# A minibinder on the methionine-rich face of a DUF5365 protein

A methionine sits in the middle of this site, its flexible, greasy side chain reaching from a target helix toward the binder. The target is a DUF5365 family protein from Bacillaceae, and the binder is a helical chain of 94 residues. All structures here are computed, and every gain or loss in binding is a prediction that no measurement has confirmed.

Target sequence: MKVVTASTPDQHDYITDLIQDLYQRVFPVFFSEEYIKKLREFKLLEIPEINDLSLMETMEVTAAFQTIISILDTLIQSGCPLGFDYVQKFTRNTTLLEKYGIDFPFHLNDFMNITDTYINTEEKRHLM

Starting binder: SEEEIEKEIEKIAEETFDLLQKLEKMFEEGKSTEEEREKVVEEILEKIEEILEVAKKSPELKESGEGVAQFFINNAIWLLKEYSIDLYFKFFVN

In silico complex, binder last:
């Protein structure tokens, strides 16, 4: 990734790249291809009026995506459930995305609880 | 006013963008000393603190300022991980 400029088109491109990274790299660890196709068909993570966001709002949205991806990367690398501080941080950032009309209807526990069990990470990888 | 505070944050943000681009260019050209790059990292961190301090002047902008600060922290971390693991550890792990 390159350093993002103050230019609004560059920031929009960067947000698009983060969303693509979620769909192409991160989600496949947790979800089946069929489920990911459904998420795309529902237009999850679409930004309805990205051009209406101020510079500050755009940076807030970018930071939220970066933080969500970072938390999910930490979960992937550790292979273990994350502590409550991560749950709170994840929720704060998904709430911020929802504030700007960006649907991200997952709780961090959804990723940690991929199956109906609370503990086994391998069984949780096929969350629907 | 909240509008004046928002404009001040945006001005500091533009300065912070310029510092990040300067740091990236310094790494890419390879003509700078580590001390020079270290100084620019320090300047970036000072700007991030300024954003937070200015945002505190308005309860409505406090959360937004934290988001902007986090944006720049994330980008500084990414840049240092890409170009200098030693500086990453110095400023963000230690």
């Amino acid at each position: 990734m390159k350093v993002v400029t103050a230019s609004t088109p560059d920031q929009h491109d960067y947000i698009t790249d983060l969303i693509q990274d979620l769909y192409q790299r991160v989600f496949p660890v947790f979800f089946s291809e069929e489920y990911i196709k459904k998420l795309r068909e529902f237009k999850l993570l679409e930004i309805p009026e990205i051009n209406d966001l101020s510079l500050m709002e755009t940076m807030e949205v970018t930071a939220a995506f970066q933080t969500i991806i970072s938390i999910l990367d930490t979960l992937i690398q550790s292979g273990c459930p994350l502590g409550f501080d991560y749950v709170q941080k994840f929720t704060r950032n998904t709430t911020l995305l929802e504030k700007y009309g960006i649907d991200f209807p997952f709780h961090l526990n959804d990723f940690m609880n991929i199956t109906d069990t609370y503990i086994n990470t391998e069984e949780k990888r096929h969350l629907m | 006013s909240e509008e004046e505070i928002e404009k001040e944050i945006e001005k500091i943000a533009e300065e912070t963008f310029d510092l990040l681009q300067k740091l990236e260019k310094m790494f890419e050209e390879g003509k700078s000393t580590e001390e020079e790059r270290e100084k620019v990292v320090e300047e970036i961190l000072e700007k991030i603190e300024e954003i937070l301090e200015v945002a505190k002047k308005s309860p409505e902008l406090k959360e937004s300022g934290e988001g902007v600060a986090q944006f720049f922290i994330n980008n500084a971390i990414w840049l240092l991980k890409e170009y200098s693991i030693d500086l990453y550890f110095k400023f963000f792990v230690n």

That methionine is M59, and the binder initially surrounds it with F17 from helix 1 and V68, F71 and F72 from helix 3. Nearby, the target's M56 meets the binder's E6, I9 and E10, while the binder's W78 and L79 rest on the target's N-terminal segment. Each variant is compared with the reference, meaning the best design up to that point.

## The aromatics of helix 3 and the M59 patch

From what the model says, F71R likely diminishes binding severely. The binder's F71 lies against the target's M59 and T62, and with arginine there the complex cannot be placed reliably. Presumably this largely nonpolar surface has no way to accommodate a buried charge.

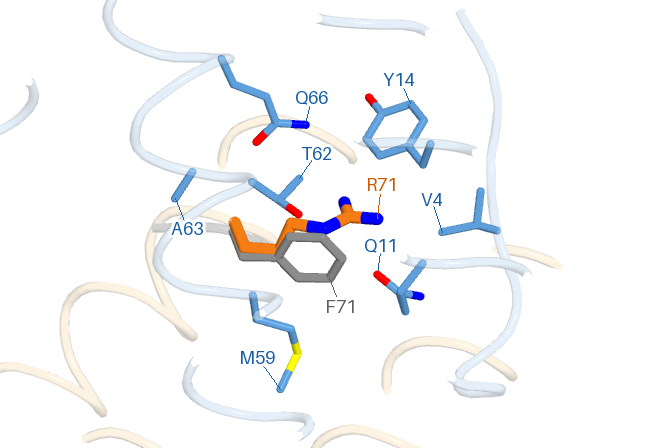
F71R near the target's M59, T62 and A63, with the old side chain in gray, the new one in orange and target residues in blue. Only one of the repeated predictions is pictured each time, with dashes for its possible hydrogen bonds; some don't hold up in repeat predictions, and the text doesn't count them.

The W78F variant is predicted to bind more avidly than the reference. Tryptophan leans on the target's M1, whereas phenylalanine keeps that contact and adds the target's Q66, perhaps because the smaller ring settles closer to the helix. W78F is carried forward.

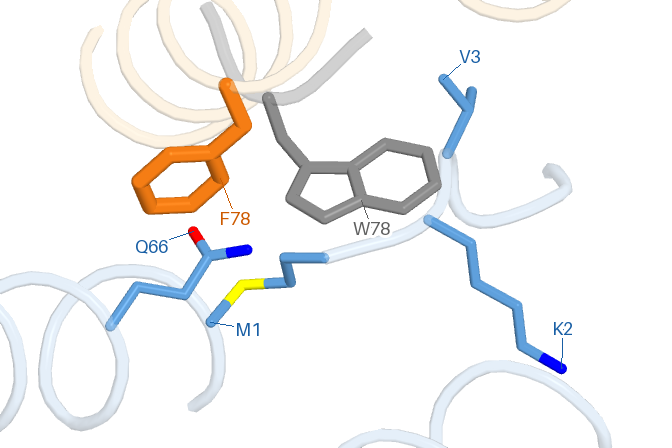
W78F beside the target's M1, K2, V3 and Q66.

The E10D/A13D/L20F variant's predicted grip is far looser than before. In the reference these positions touch the target's L55, M59 and V3, respectively, but the variant has no dependable binding mode. An aspartate against M59 is my first suspect, though the swaps cannot be separated.

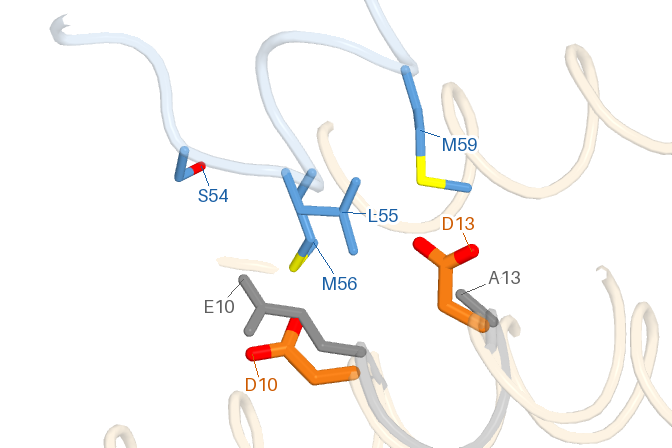
E10D and A13D, laid onto the earlier pose, near the target's L55, M56 and M59.

The model suggests that E82Q diminishes binding. The glutamate only grazes the target's M1, and the glutamine makes no lasting contact. Losing the charge may matter, but so faint a contact explains little.

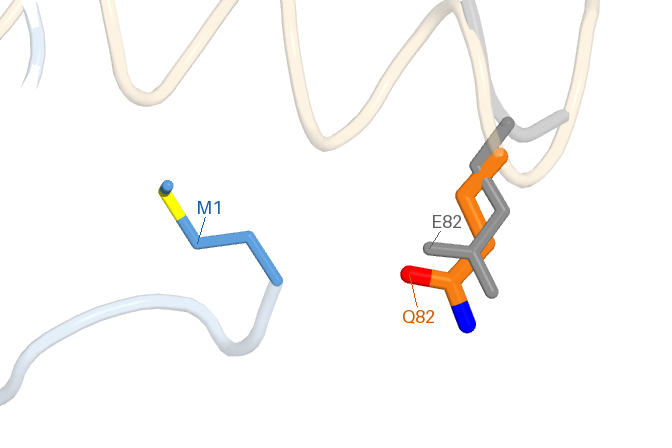
E82Q next to the target's M1.

E63Y/S64E/F72L is expected to bind far less avidly than the reference, and its position on the target becomes uncertain. Beforehand, the binder's E63 skims the target's E60, S64 hydrogen-bonds to it, and F72 covers M59. Setting another acid against E60 could hurt, as could thinning the cover on M59.

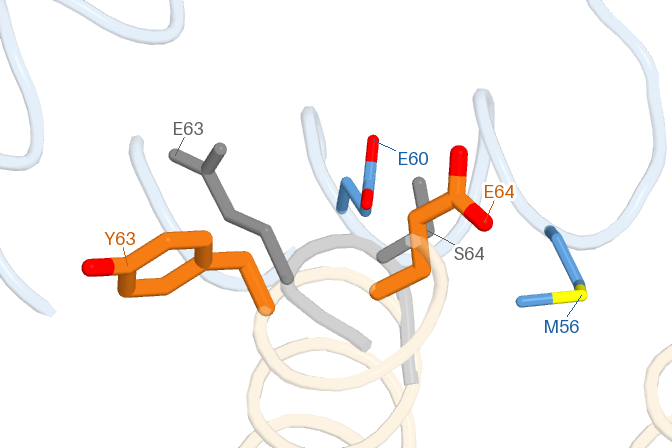
S64E and E63Y near the target's M56 and E60.

With F78Q, the modelled grip is looser than before. The ring's packing on the target's M1 and Q66 gives way to glancing contacts with K2 and Y14. Taken with W78F, this suggests that the spot suits a compact aromatic better than a flexible amide.

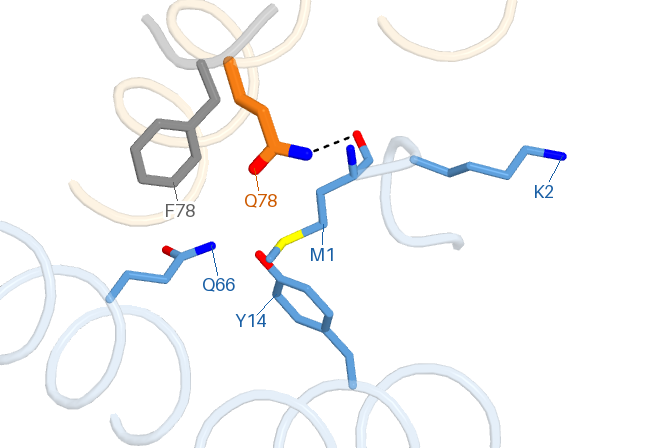
F78Q among the target's M1, K2, Y14 and Q66.

## Along the target helix, from M56 to T67

According to the model, S64R/V68K/N74Y likely weakens binding drastically. The reference has S64 hydrogen-bonded to the target's E60, V68 against M56 and M59, and N74 hydrogen-bonded to Q66 and T67. No credible complex emerges for the variant, which may suffer from a charge between the methionines, a ring replacing a small amide, or their combination with arginine.

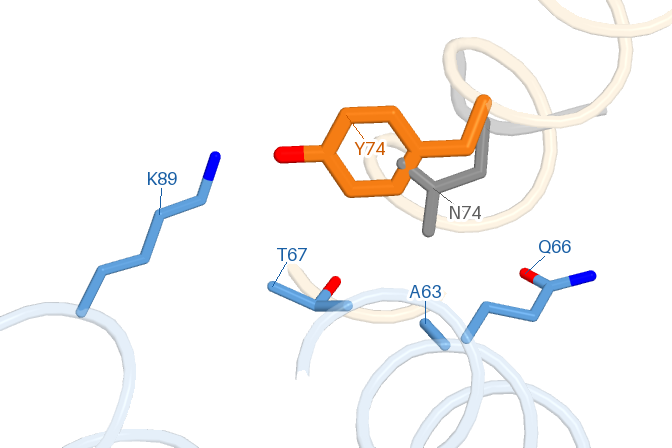
N74Y, laid onto the earlier pose, near the target's A63, Q66 and T67.

The G67M variant is predicted to bind about as well as the reference. Glycine only brushes the target's M59, E60 and A63, while methionine settles against E60, A63, A64 and L96, and the binder's E66 gains a salt bridge to the target's R92. There seems to be room here, but filling it brings no net benefit, so glycine stays.

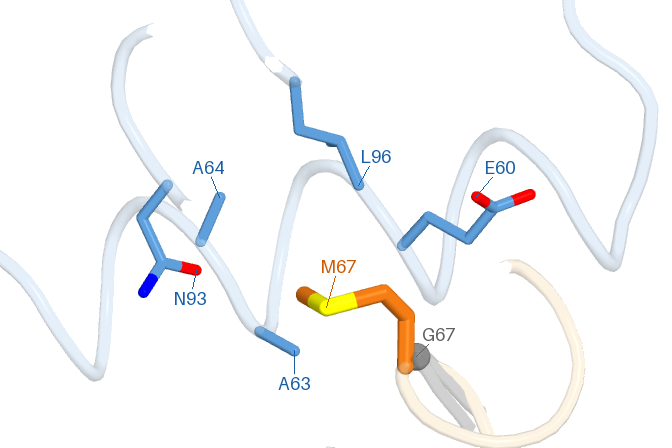
G67M with the target's E60, A63, A64 and L96.

L79W has a looser predicted grip than the reference. Tryptophan touches the target's V3 just as leucine does, but the binder's L20 loses V3 and its F78 loses Q66. The larger ring probably nudges its neighbors out of place.

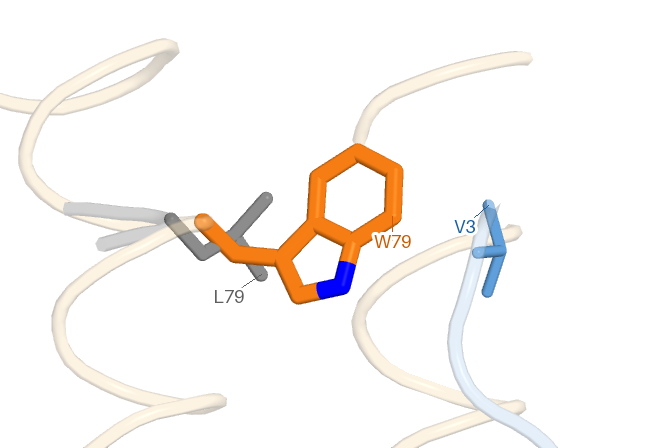
L79W against the target's V3.

From what the model says, V68A likely reduces binding. Valine spans the target's M56 and M59, whereas alanine reaches only M59. The binder's F17 and L20 also let go of the target's V4 and V3, and although N75 gains packing and a backbone hydrogen bond at V4, that apparently cannot repay the lost nonpolar contact.

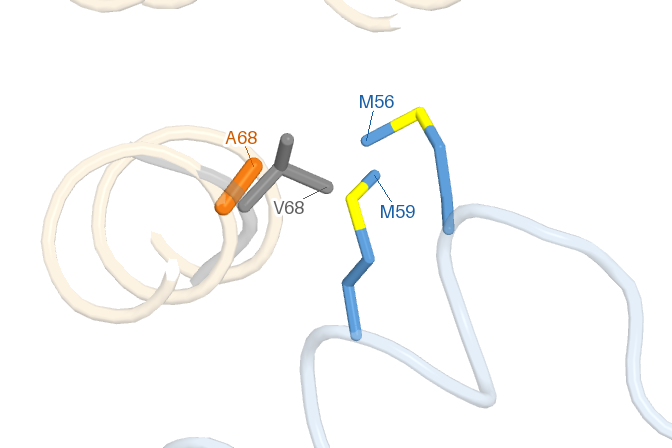
V68A facing the target's M56 and M59.

## Around the target's N-terminal segment

The D18A variant is expected to bind more avidly than the reference. Neither side chain holds a contact with the target, but the binder's N75 now packs on the target's V4 and hydrogen-bonds to its backbone. Alanine favors helices more than aspartate does, so the benefit may come indirectly through helix 1. D18A joins W78F in the reference.

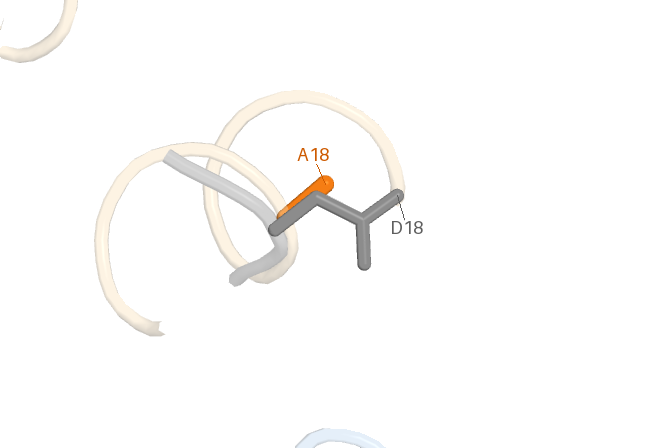
D18A, with no target residue close enough to be drawn.

The F71Y variant's computed grip is looser than before. Tyrosine keeps the target's Q11, M59 and T62 and even hydrogen-bonds to Q11, yet both it and the binder's N75 lose their packing on V4. Together with F71R, this suggests that the position prefers a wholly nonpolar side chain.

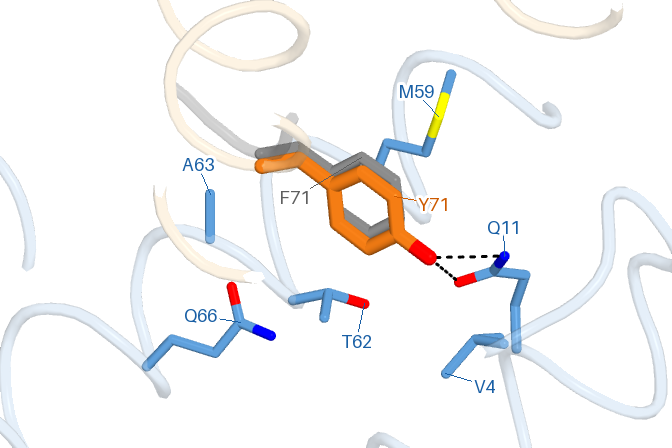
F71Y among the target's V4, Q11, M59 and T62.

The model indicates that N75F diminishes binding sharply. Asparagine hydrogen-bonds to the target's Q66 and the backbone of V4. Phenylalanine packs on M1, V3 and V4 but cannot make those bonds, and the binder's F78 comes off Q66. Extra greasy surface seems a poor trade for a well-placed amide.

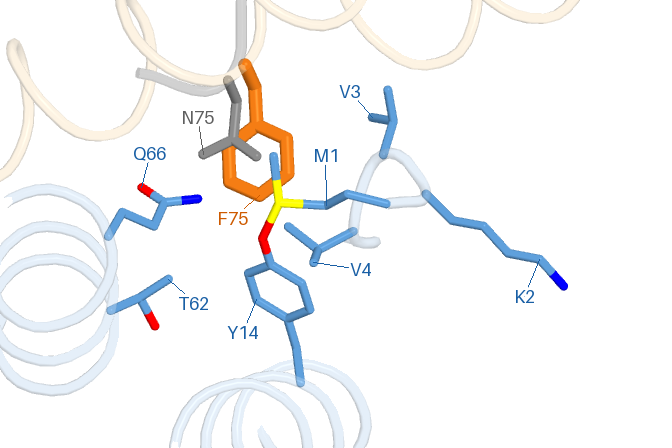
N75F near the target's M1, V3, V4 and Q66.

L20I/Q70M/N75Q is predicted to bind less avidly than the reference. Isoleucine sits more fully on the target's V3, methionine keeps A63, and the longer amide at 75 holds the V4 backbone but misses Q66. Elsewhere, the binder's F17 and E24 pick up the target's L55 and V3, while F71 loses V4 and F78 loses Q66. The weakened hold on Q66 echoes N75F, though no swap is isolated here.

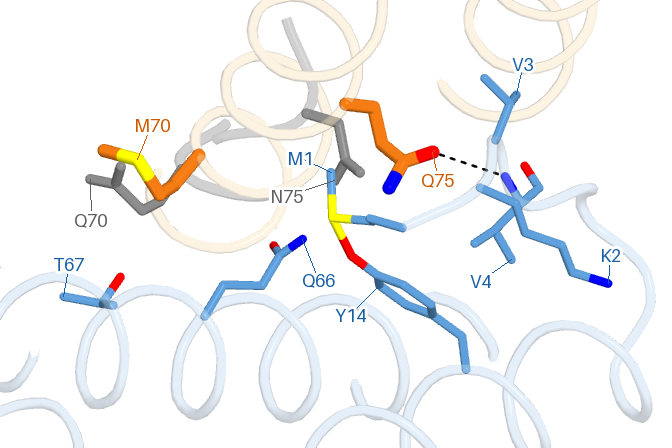
N75Q and Q70M near the target's V3, V4, Q66 and T67.

For F17L/E24Q/E46K, the predicted grip is tighter than before. Leucine retains the target's M59 while giving up phenylalanine's contacts with T5 and A6. Q24 just reaches T5, and position 46, on the binder's helix 2, stays clear of the target. The charge changes might suit the acidic target, but the contacts do not explain the gain. All three swaps are carried forward together.

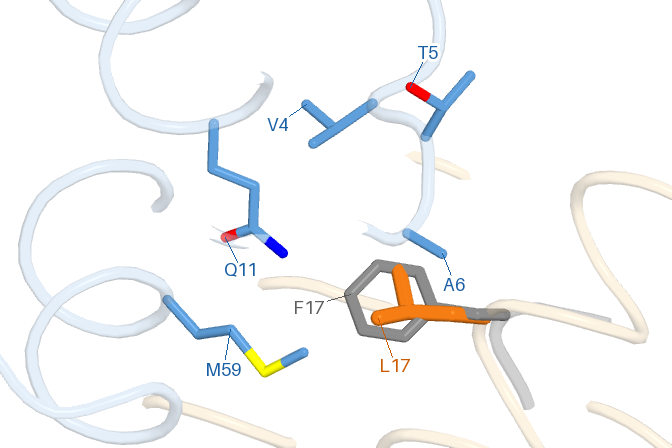
F17L near the target's V4, T5, A6 and M59.

## The outer helices and the interface core

From what the model says, R37Q likely lowers binding. This helix 2 position has no stable target contact with either residue. The binder's Q21 gains the target's A6 while N74 loses its hydrogen bond to T67, so any effect is presumably indirect.

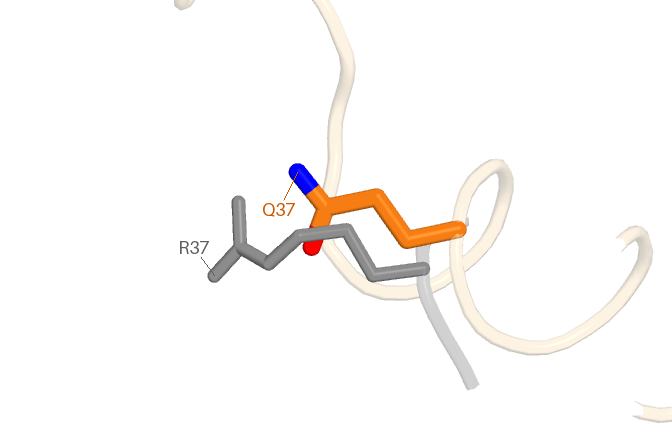
R37Q, with no target residue within drawing range.

The S64K/F71Y/F78Q variant is expected to bind less avidly than the reference. Lysine packs on the target's M56 and E60 and forms salt bridges with E57 and E60, and the binder's L20 and Q24 gain V3. However, positions 71 and 75 lose the target's V4, position 78 loses Q66, and N74 loses its bond to T67. F71Y and F78Q each fare worse alone, so they may mask any benefit from the lysine.

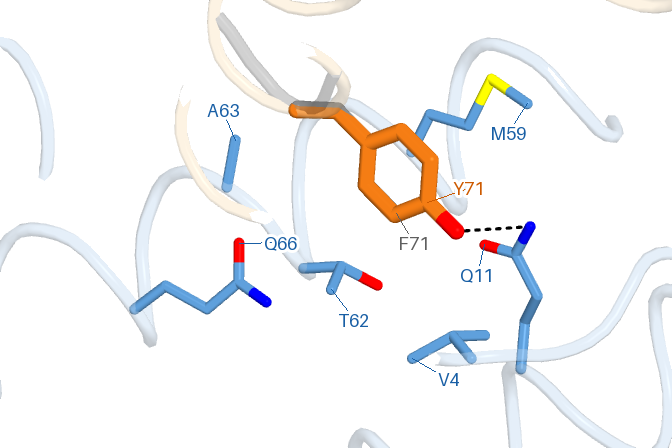
F71Y within the triple variant, near the target's V4, Q11, M59 and T62.

The modelled grip of L17E/Q70M/F71Y is much looser than before. Glutamate leaves the target's M59 for T5 and A6, methionine stays on A63, and tyrosine again trades V4 for a hydrogen bond to Q11. The binder's N75 also loses its bond to Q66. Replacing a leucine on M59 with a charge plausibly compounds the cost of the tyrosine.

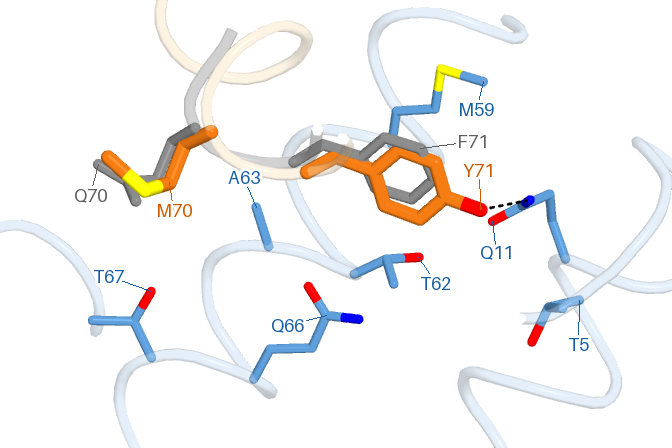
F71Y and Q70M near the target's Q11, M59, T62 and A63.

By the model's account, I85P likely enhances binding. Neither residue at this helix 4 position makes steady contact with the target, but the pose shifts. The binder's L17 gains the target's I47, and L20 and Q24 gain L44, while E10 leaves M56, and F71 and N75 give up their packing and backbone bond, respectively, at V4. Proline restricts the backbone and may alter how the binder sits, though the contacts do not reveal the cause. I85P is kept.

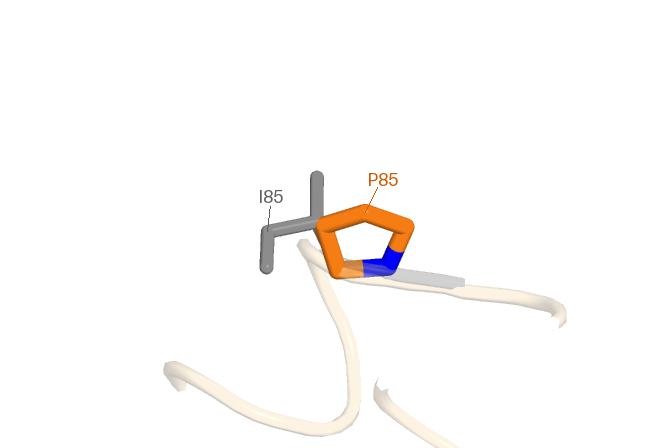
I85P, with the old binder laid onto the new pose and no target residue near enough to be drawn.

## What this target wants from a binder

The best design combines F17L/D18A/E24Q/E46K/W78F/I85P. It is predicted to bind far better than the starting binder, with a confidently modelled interface.

Final binder: SEEEIEKEIEKIAEETLALLQKLQKMFEEGKSTEEEREKVVEEILKKIEEILEVAKKSPELKESGEGVAQFFINNAIFLLKEYSPDLYFKFFVN

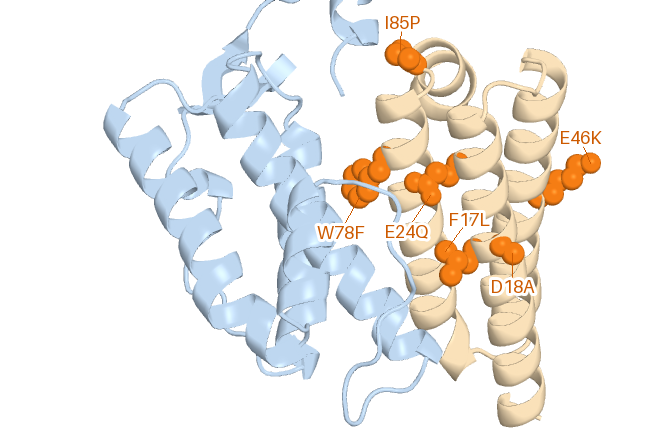
The whole final complex, with the target in pale blue, the binder in pale orange and side chains that differ from the start as orange spheres.

The predictions favor nonpolar cover for the target's M56 and M59, supplied by the binder's I9, A13, L61, V68, F71 and F72. The clearest evidence is for phenylalanine at 71, over tyrosine or arginine, and valine at 68, over alanine.

Around that core they favor small polar side chains. The binder's S64 hydrogen-bonds to the target's E60, and N74 to Q66, T67 and the A63 backbone, although neither position is tested alone. Asparagine suits 75, where it ends up bonded to the backbone of the target's L45.

At the edge, phenylalanine at 78 is preferred to tryptophan or glutamine. In the final pose it lies on the target's F42, K43 and Q66, while the binder's L17 and L20 meet I47 and L44 in the same loop as F42. That loop takes over from the N-terminal segment only with I85P, so its preferences remain unexplored.

The predictions argue against charges facing the methionines, bulky rings at 75 or 79, and removing the charges of the binder's E82 or R37. They also favor attention to positions off the interface, such as alanine at 18 and proline at 85, over simply adding contacts.